Designing a minibinder against a Bacillales DUF2812 protein

This site on a DUF2812 domain-containing protein from Bacillales presents several kinds of chemistry at once. A largely hydrophobic helical surface lies beside loops that mix phenylalanines with small residues, and beside strands bearing arginines. A binder has to cover the greasy surface without leaving polar groups buried and unpartnered.

The target sequence: MRRLKLFSNAQKEEQWLNMMLQKGWQLNRVNAFNLYTFEKTSNKEQIFRLDCQSFESEQKFQEYKTFFEDFGWVHVGGSRFSTLQYWLNPTNKDDSLFSDHSSIKYYFQRLSKIYGAYACFALFITFCVFQNSAQFTNLKDAYYTPGLWDKNGFDFWSSFFFETPFAITRFGSPWLMLIFGLVSLNMYFKYKKEIAKSIG

The starting 87-residue minibinder: HHKIKKILISITKMEIKFMKNVKKQFKNALKEAKKALKEAESQPPSEEIERKTIFLKFLVFVLKESLLAIDIILYKLRELLREIEEW

The binder's second helix makes most of the contacts, while its first helix meets target Phe121, Phe124 and Ile125. Each variant introduces binder mutations into the parent sequence, meaning the best design so far. All structures and outcomes here are computed rather than measured, so read every effect on binding as a prediction.

1. Does Y75W leave predicted binding better or worse than that of the parent sequence? Result: Better, and Y75W is carried forward. In the binder's second helix, Tyr75 rests against target loop residues Ala32 and Ser79. Tryptophan keeps both contacts, extends to target Phe81 and Ser82, and hydrogen-bonds to Ser79. Its broad ring and NH donor probably suit this partly polar, partly hydrophobic patch.

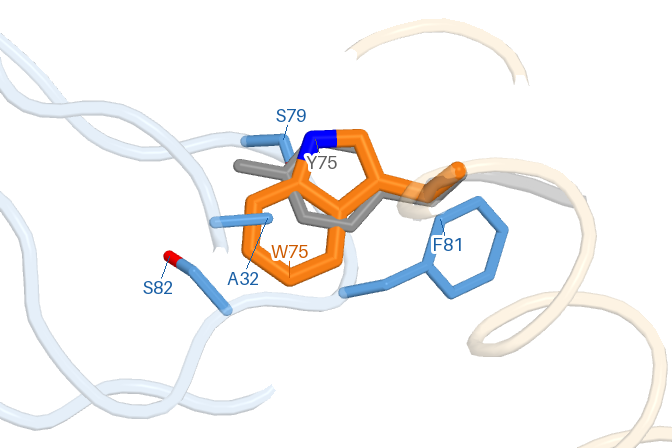
Y75W, with the old side chain gray, the new one orange, and target Ala32, Ser79, Phe81 and Ser82 blue. Here and below, any dashes link polar atoms that lie close in one sampled model; some don't hold up in repeat predictions, and the text doesn't count them.

2. Would L68Y be expected to change how the binder holds the target? Result: Yes, predicted binding is stronger, and L68Y joins the parent sequence. Binder Leu68, in the second helix, lies against target Lys113 and Ala117. Tyrosine preserves that packing, adds target Phe81 and hydrogen-bonds to target Arg110. A ring tipped with a hydroxyl seems to serve both new neighbors.

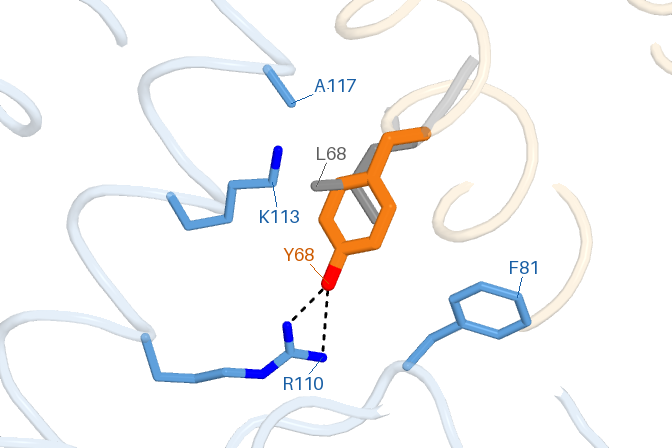
L68Y with target Phe81, Arg110, Lys113 and Ala117.

3. We need a binder at least as good as the parent sequence. Does F61Y clear that bar? Result: Yes, it about matches it in predicted binding, though the parent sequence stays. Either ring at this second-helix position only grazes target Cys120, so the added hydroxyl apparently has little to act on.

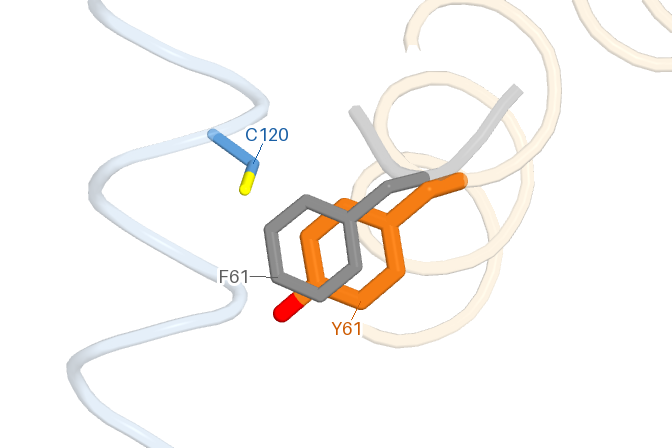
F61Y beside target Cys120.

4. Is predicted binding better or worse with W75Q? Result: Far worse, and the binder keeps Trp75. Glutamine replaces the ring that covers target Ala32, Ser79, Phe81 and Ser82. The variant cannot be placed reliably on the target, so its contacts are unknown, although lost aromatic packing is a plausible cause.

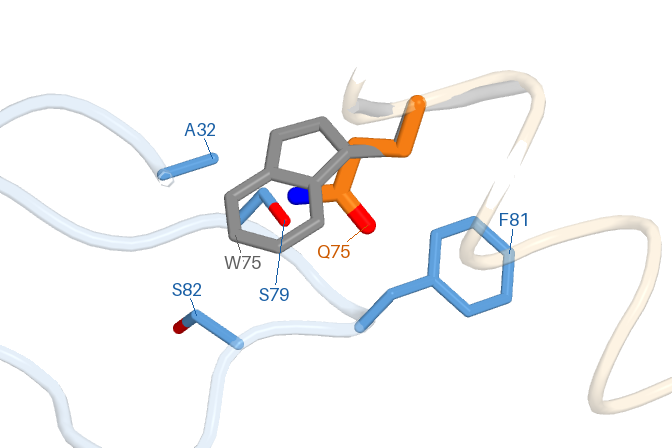
W75Q, laid onto the earlier design's pose, with target Ala32, Ser79, Phe81 and Ser82.

5. Would D71V/I73W bind any differently from the parent sequence? Result: Yes, it is predicted to bind far more weakly and is discarded. In the second helix, binder position 71 contacts target Phe81 as either residue. Binder Ile73 fits against target Tyr118 and Phe121, whereas tryptophan merely brushes Tyr118. Target Ile114 trades binder Ile72 for Tyr68, binder Val22 loses target Phe121, and binder Glu79 loses a hydrogen bond to the target's Ala32 backbone. The bulky ring may unseat the helix, but neither mutation is tested alone.

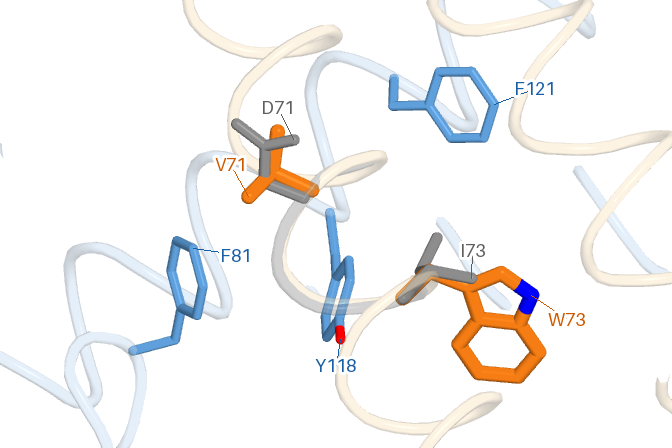
D71V/I73W with target Phe81, Tyr118 and Phe121.

6. Does F26L/E86Q at least equal the parent sequence? Result: No, predicted binding falls far short, and neither mutation is kept. In the first helix, binder Phe26 spans target Phe121, Phe124 and Ile125, while leucine reaches only Phe121. Near the binder's C-terminus, neutral Gln86 gives up glutamate's salt bridge to target Arg29. Binder Val22 and Glu79 also lose the same contacts as in variant 5. Reduced packing and lost charge pairing could both contribute.

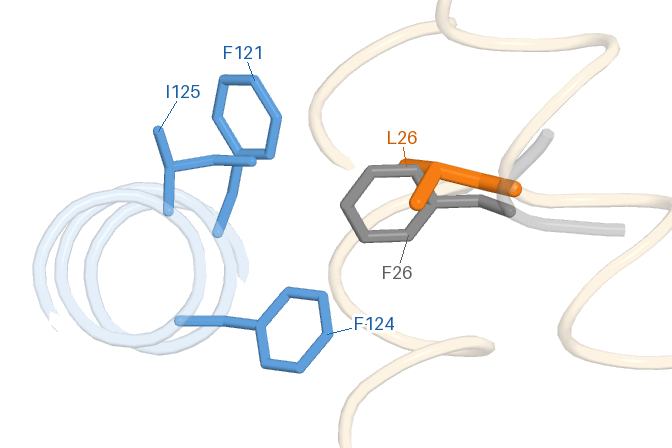
F26L with target Phe121, Phe124 and Ile125.

7. Does W75Y make for better or worse predicted binding? Result: Worse, so the parent sequence stands. Tyrosine still meets target Ala32, Ser79 and Phe81, but lacks tryptophan's Ser82 contact and Ser79 hydrogen bond. Binder Glu79 also loses its bond to the target backbone, and binder Glu83 its packing against target Asn31. The smaller ring may seat this stretch of helix less well.

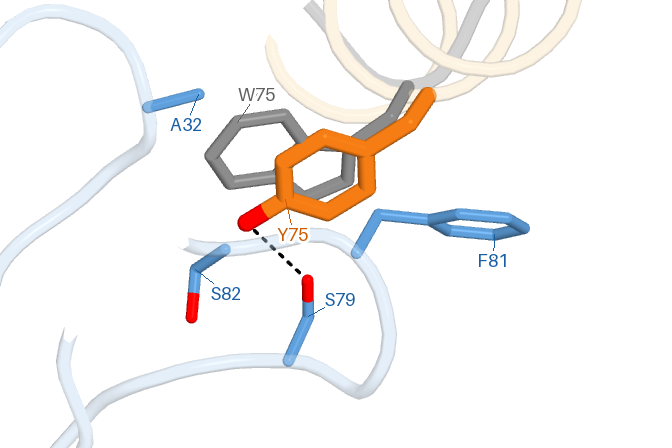
W75Y with target Ala32, Ser79, Phe81 and Ser82.

8. Would H1S/E15M alter predicted binding? Result: Yes, it becomes stronger, and both mutations enter the parent sequence. Binder position 1 lies in the N-terminal loop and position 15 in the first helix. Neither has a lasting contact with the target before or after, so the contacts do not explain the gain, and neither mutation can be singled out.

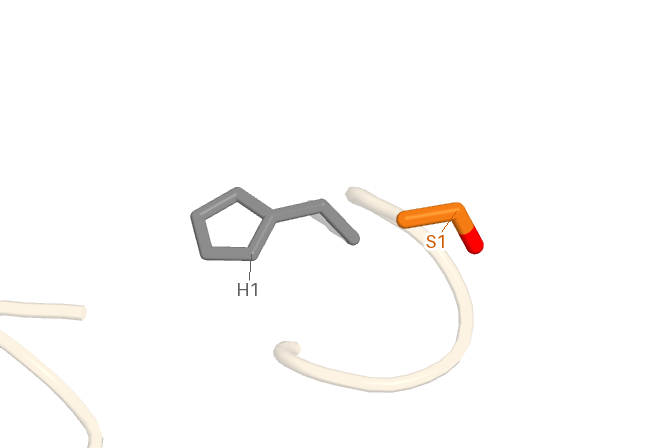
H1S, with no target residue near enough to draw.

9. The bar is now this updated parent sequence. Does E79Q clear it? Result: No, it falls far short in predicted binding and is dropped. Binder Glu79, in the second helix, lies against target Ala32 and hydrogen-bonds to its backbone. Glutamine retains the packing without the bond, and binder Tyr68 loses target Phe81. Since the two side chains are similar in size, the carboxylate probably matters as the stronger acceptor for a backbone NH.

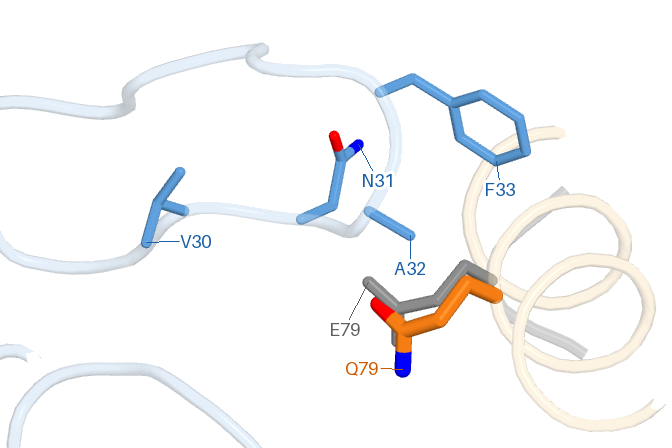
E79Q with target Val30, Asn31, Ala32 and Phe33.

10. Is W75I predicted to bind better or worse than the parent sequence? Result: Far worse, and it is set aside. Of tryptophan's four target partners, isoleucine retains only Phe81. Binder Tyr68 gains target Ile114 but loses its bond to target Arg110, while binder Lys76 gains a hydrogen bond to the target's Ala32 backbone. Hydrophobicity alone seems insufficient, as a short, branched side chain cannot span these loops.

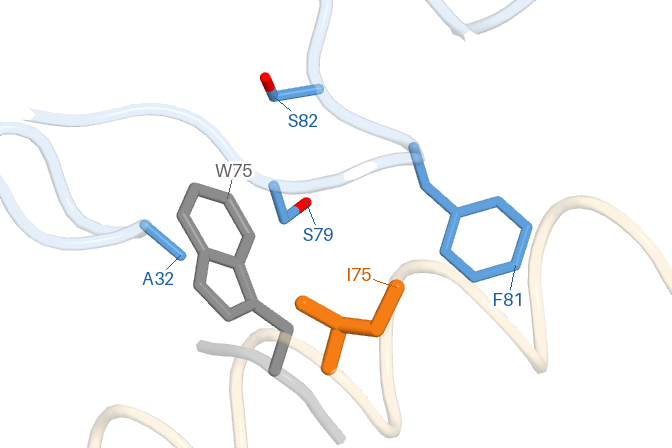
W75I with target Ala32, Ser79, Phe81 and Ser82.

11. Would V22I/K76E make any difference to binding? Result: Yes, predicted binding is far weaker, and the parent sequence remains. Binder position 22, in the first helix, contacts target Phe121 either way. In the second helix, binder Lys76 skims target Ala32, Phe33 and Tyr118, whereas glutamate hydrogen-bonds to Tyr118. These contacts do not account for the drop, which might reflect the charge reversal or the extra bulk at position 22.

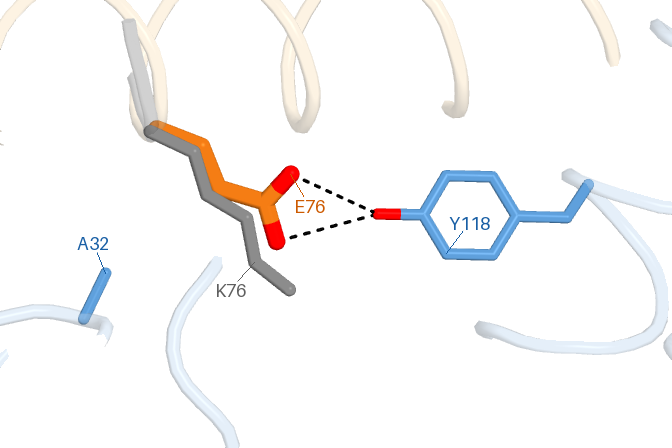
K76E with target Ala32 and Tyr118.

12. Does K76M/E83S measure up to the parent sequence? Result: No, its predicted binding is far poorer, and it is not kept. Binder Met76 settles against target Phe33. Farther along the second helix, binder Glu83 has salt bridges to target Arg2 and Arg29 and a hydrogen bond to target Asn31, while serine leaves only a glancing contact with Asn31. Losing this network is a likely cost, though the methionine may share responsibility.

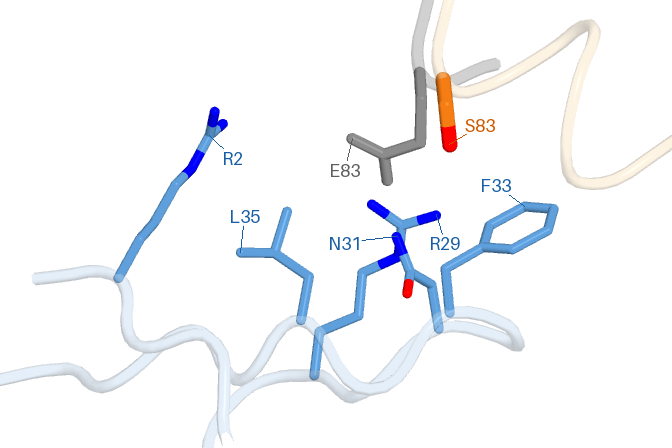
E83S with target Arg2, Arg29, Asn31, Phe33 and Leu35.

13. Does L59P/E83D improve or worsen predicted binding? Result: It worsens it, and both mutations are dropped. Proline removes binder Leu59's contact with target Phe124 and may distort the second helix. Binder Asp83 keeps the salt bridge to target Arg29 and the hydrogen bond to target Asn31, but the shorter acid loses the Arg2 bridge and the Asn31 packing. Either mutation could explain the decline.

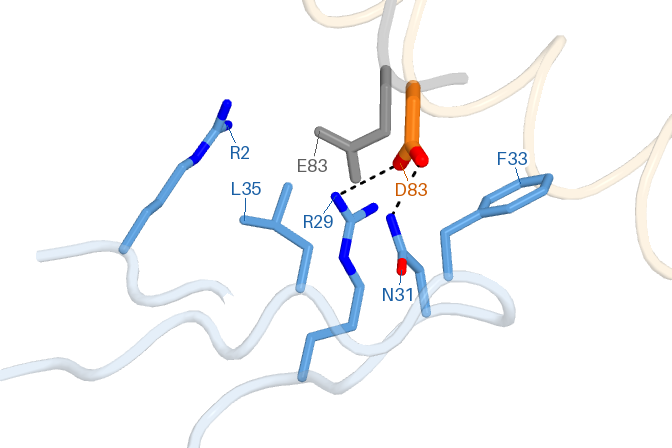
E83D with target Arg2, Arg29, Asn31, Phe33 and Leu35.

14. Would F26V change the binder's predicted affinity? Result: Yes, it is weaker, so binder Phe26 stays. The ring touches target Phe121, Phe124 and Ile125, while valine makes no consistent target contact. This single mutation suggests that the first helix needs a large side chain here to reach the hydrophobic patch.

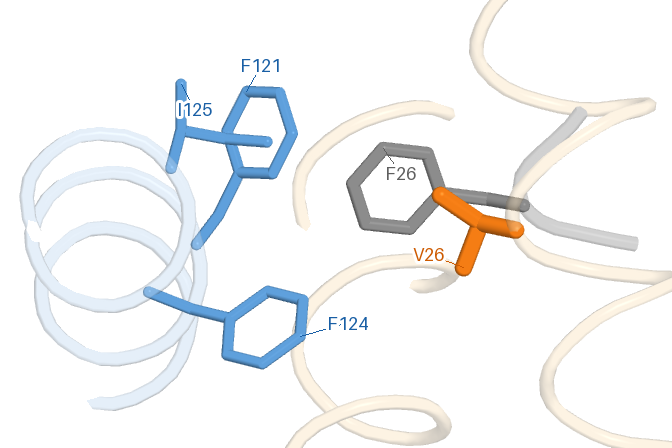
F26V with target Phe121, Phe124 and Ile125.

15. Is Y68L/W75Y at least as good as the parent sequence? Result: No, it is predicted to fall far below it and is discarded. Both positions revert to their starting residues. Binder Leu68 gives up target Phe81 and the bond to target Arg110. Binder Tyr75 hydrogen-bonds to target Ser79 here but misses Ser82. The losses agree with the separate gains in variants 1 and 2.

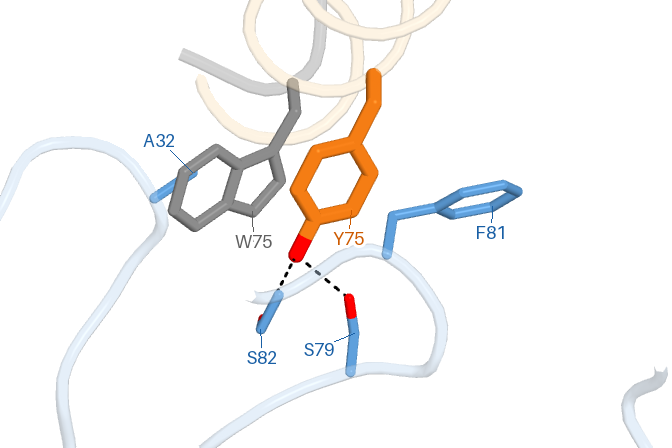
W75Y with target Ala32, Ser79, Phe81 and Ser82.

16. With H1S/E15M now in the parent sequence, is W75Y alone better or worse? Result: Far worse in predicted binding, and the binder retains Trp75. Tyrosine holds target Phe81 and the hydrogen bond to target Ser79, but loses the packing against Ala32, Ser79 and Ser82. Binder Tyr68 also parts from target Phe81. The hydrogen bond apparently cannot replace tryptophan's broad coverage.

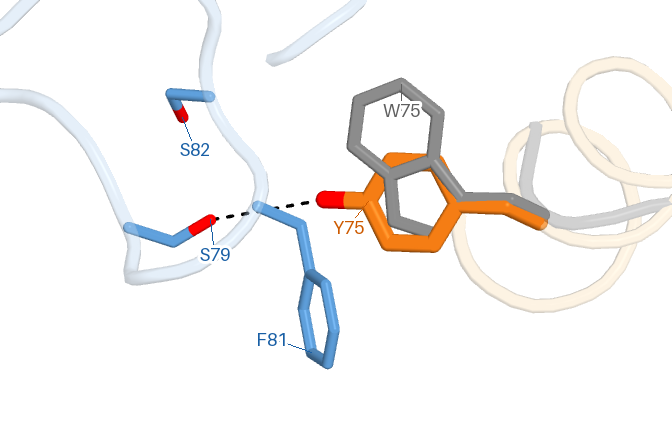
W75Y, with the old binder laid onto the new pose, beside target Ser79, Phe81 and Ser82.

17. Would V22L/L80I bind the target any differently? Result: Yes, it is predicted to bind more weakly and is not carried forward. Binder position 22 still meets target Phe121, and position 80, in the second helix, still meets target Phe33. Binder Glu65 even gains target Ala117. The contacts leave the loss unexplained, though side-chain shape may matter.

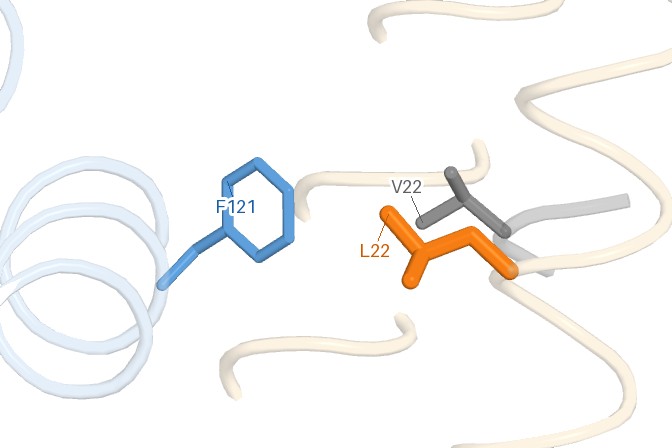
V22L beside target Phe121.

18. Does I70E reach the bar set by the parent sequence? Result: Yes, predicted binding is about equal, and the parent sequence is retained. Both isoleucine and glutamate at this second-helix position lie against target Phe121. Glutamate's methylene groups may supply the contact while its charge stays exposed to water.

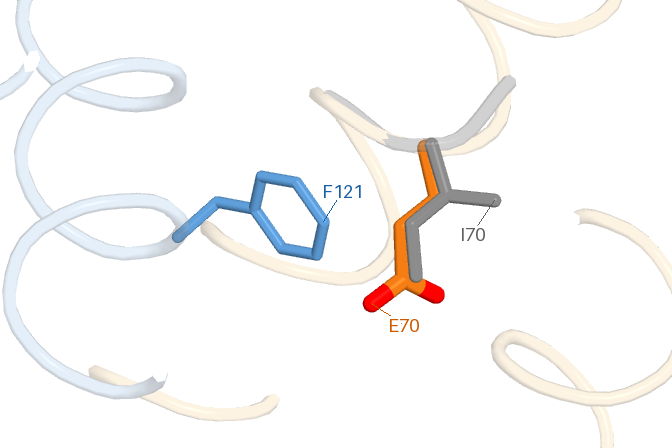
I70E beside target Phe121.

The best design overall carries H1S/E15M/L68Y/W75 in place of the starting His1, Glu15, Leu68 and Tyr75, the last through Y75W. It is predicted to bind far better than the starting design, and its interface is modeled with confidence.

Its sequence: SHKIKKILISITKMMIKFMKNVKKQFKNALKEAKKALKEAESQPPSEEIERKTIFLKFLVFVLKESLYAIDIILWKLRELLREIEEW

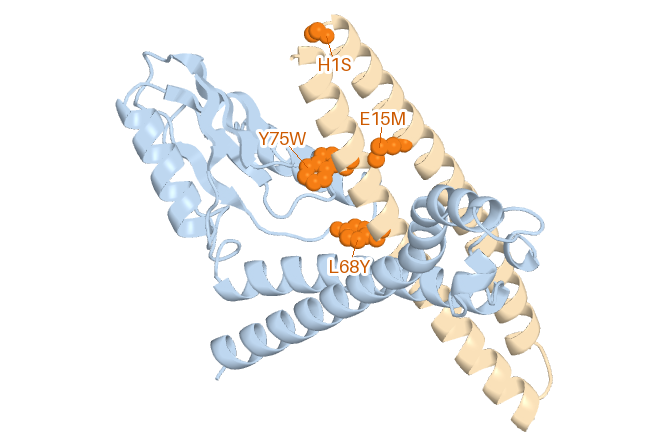
The final complex, with the target pale blue, the binder pale orange and side chains that differ from the start as orange spheres.

The predictions favor two aromatic anchors on the binder's second helix. Trp75 covers target Ala32, Ser79, Phe81 and Ser82, and tyrosine, isoleucine and glutamine all do worse there. Binder Tyr68 outperforms leucine, probably by combining packing against target Phe81 with a hydrogen bond to target Arg110. On the first helix, binder Phe26 supplies the reach to target Phe121, Phe124 and Ile125.

Toward the target's strands and adjoining loop, the predictions favor acids. The clearest case is binder Glu79, bonded to the target's Ala32 backbone. Binder Glu83 and Glu86 pair with target arginines and appear worth keeping, as do the aliphatic residues at binder positions 22, 59, 73 and 80, although that evidence comes only from paired mutations. Binder Ser1 and Met15 are favored together for no evident reason, and F61Y and I70E are tolerated.

For predicted affinity, avoid shrinking the aromatic anchors or neutralizing binder Glu79, and be wary of bulk at position 73, proline in the second helix, or a shorter side chain at position 83.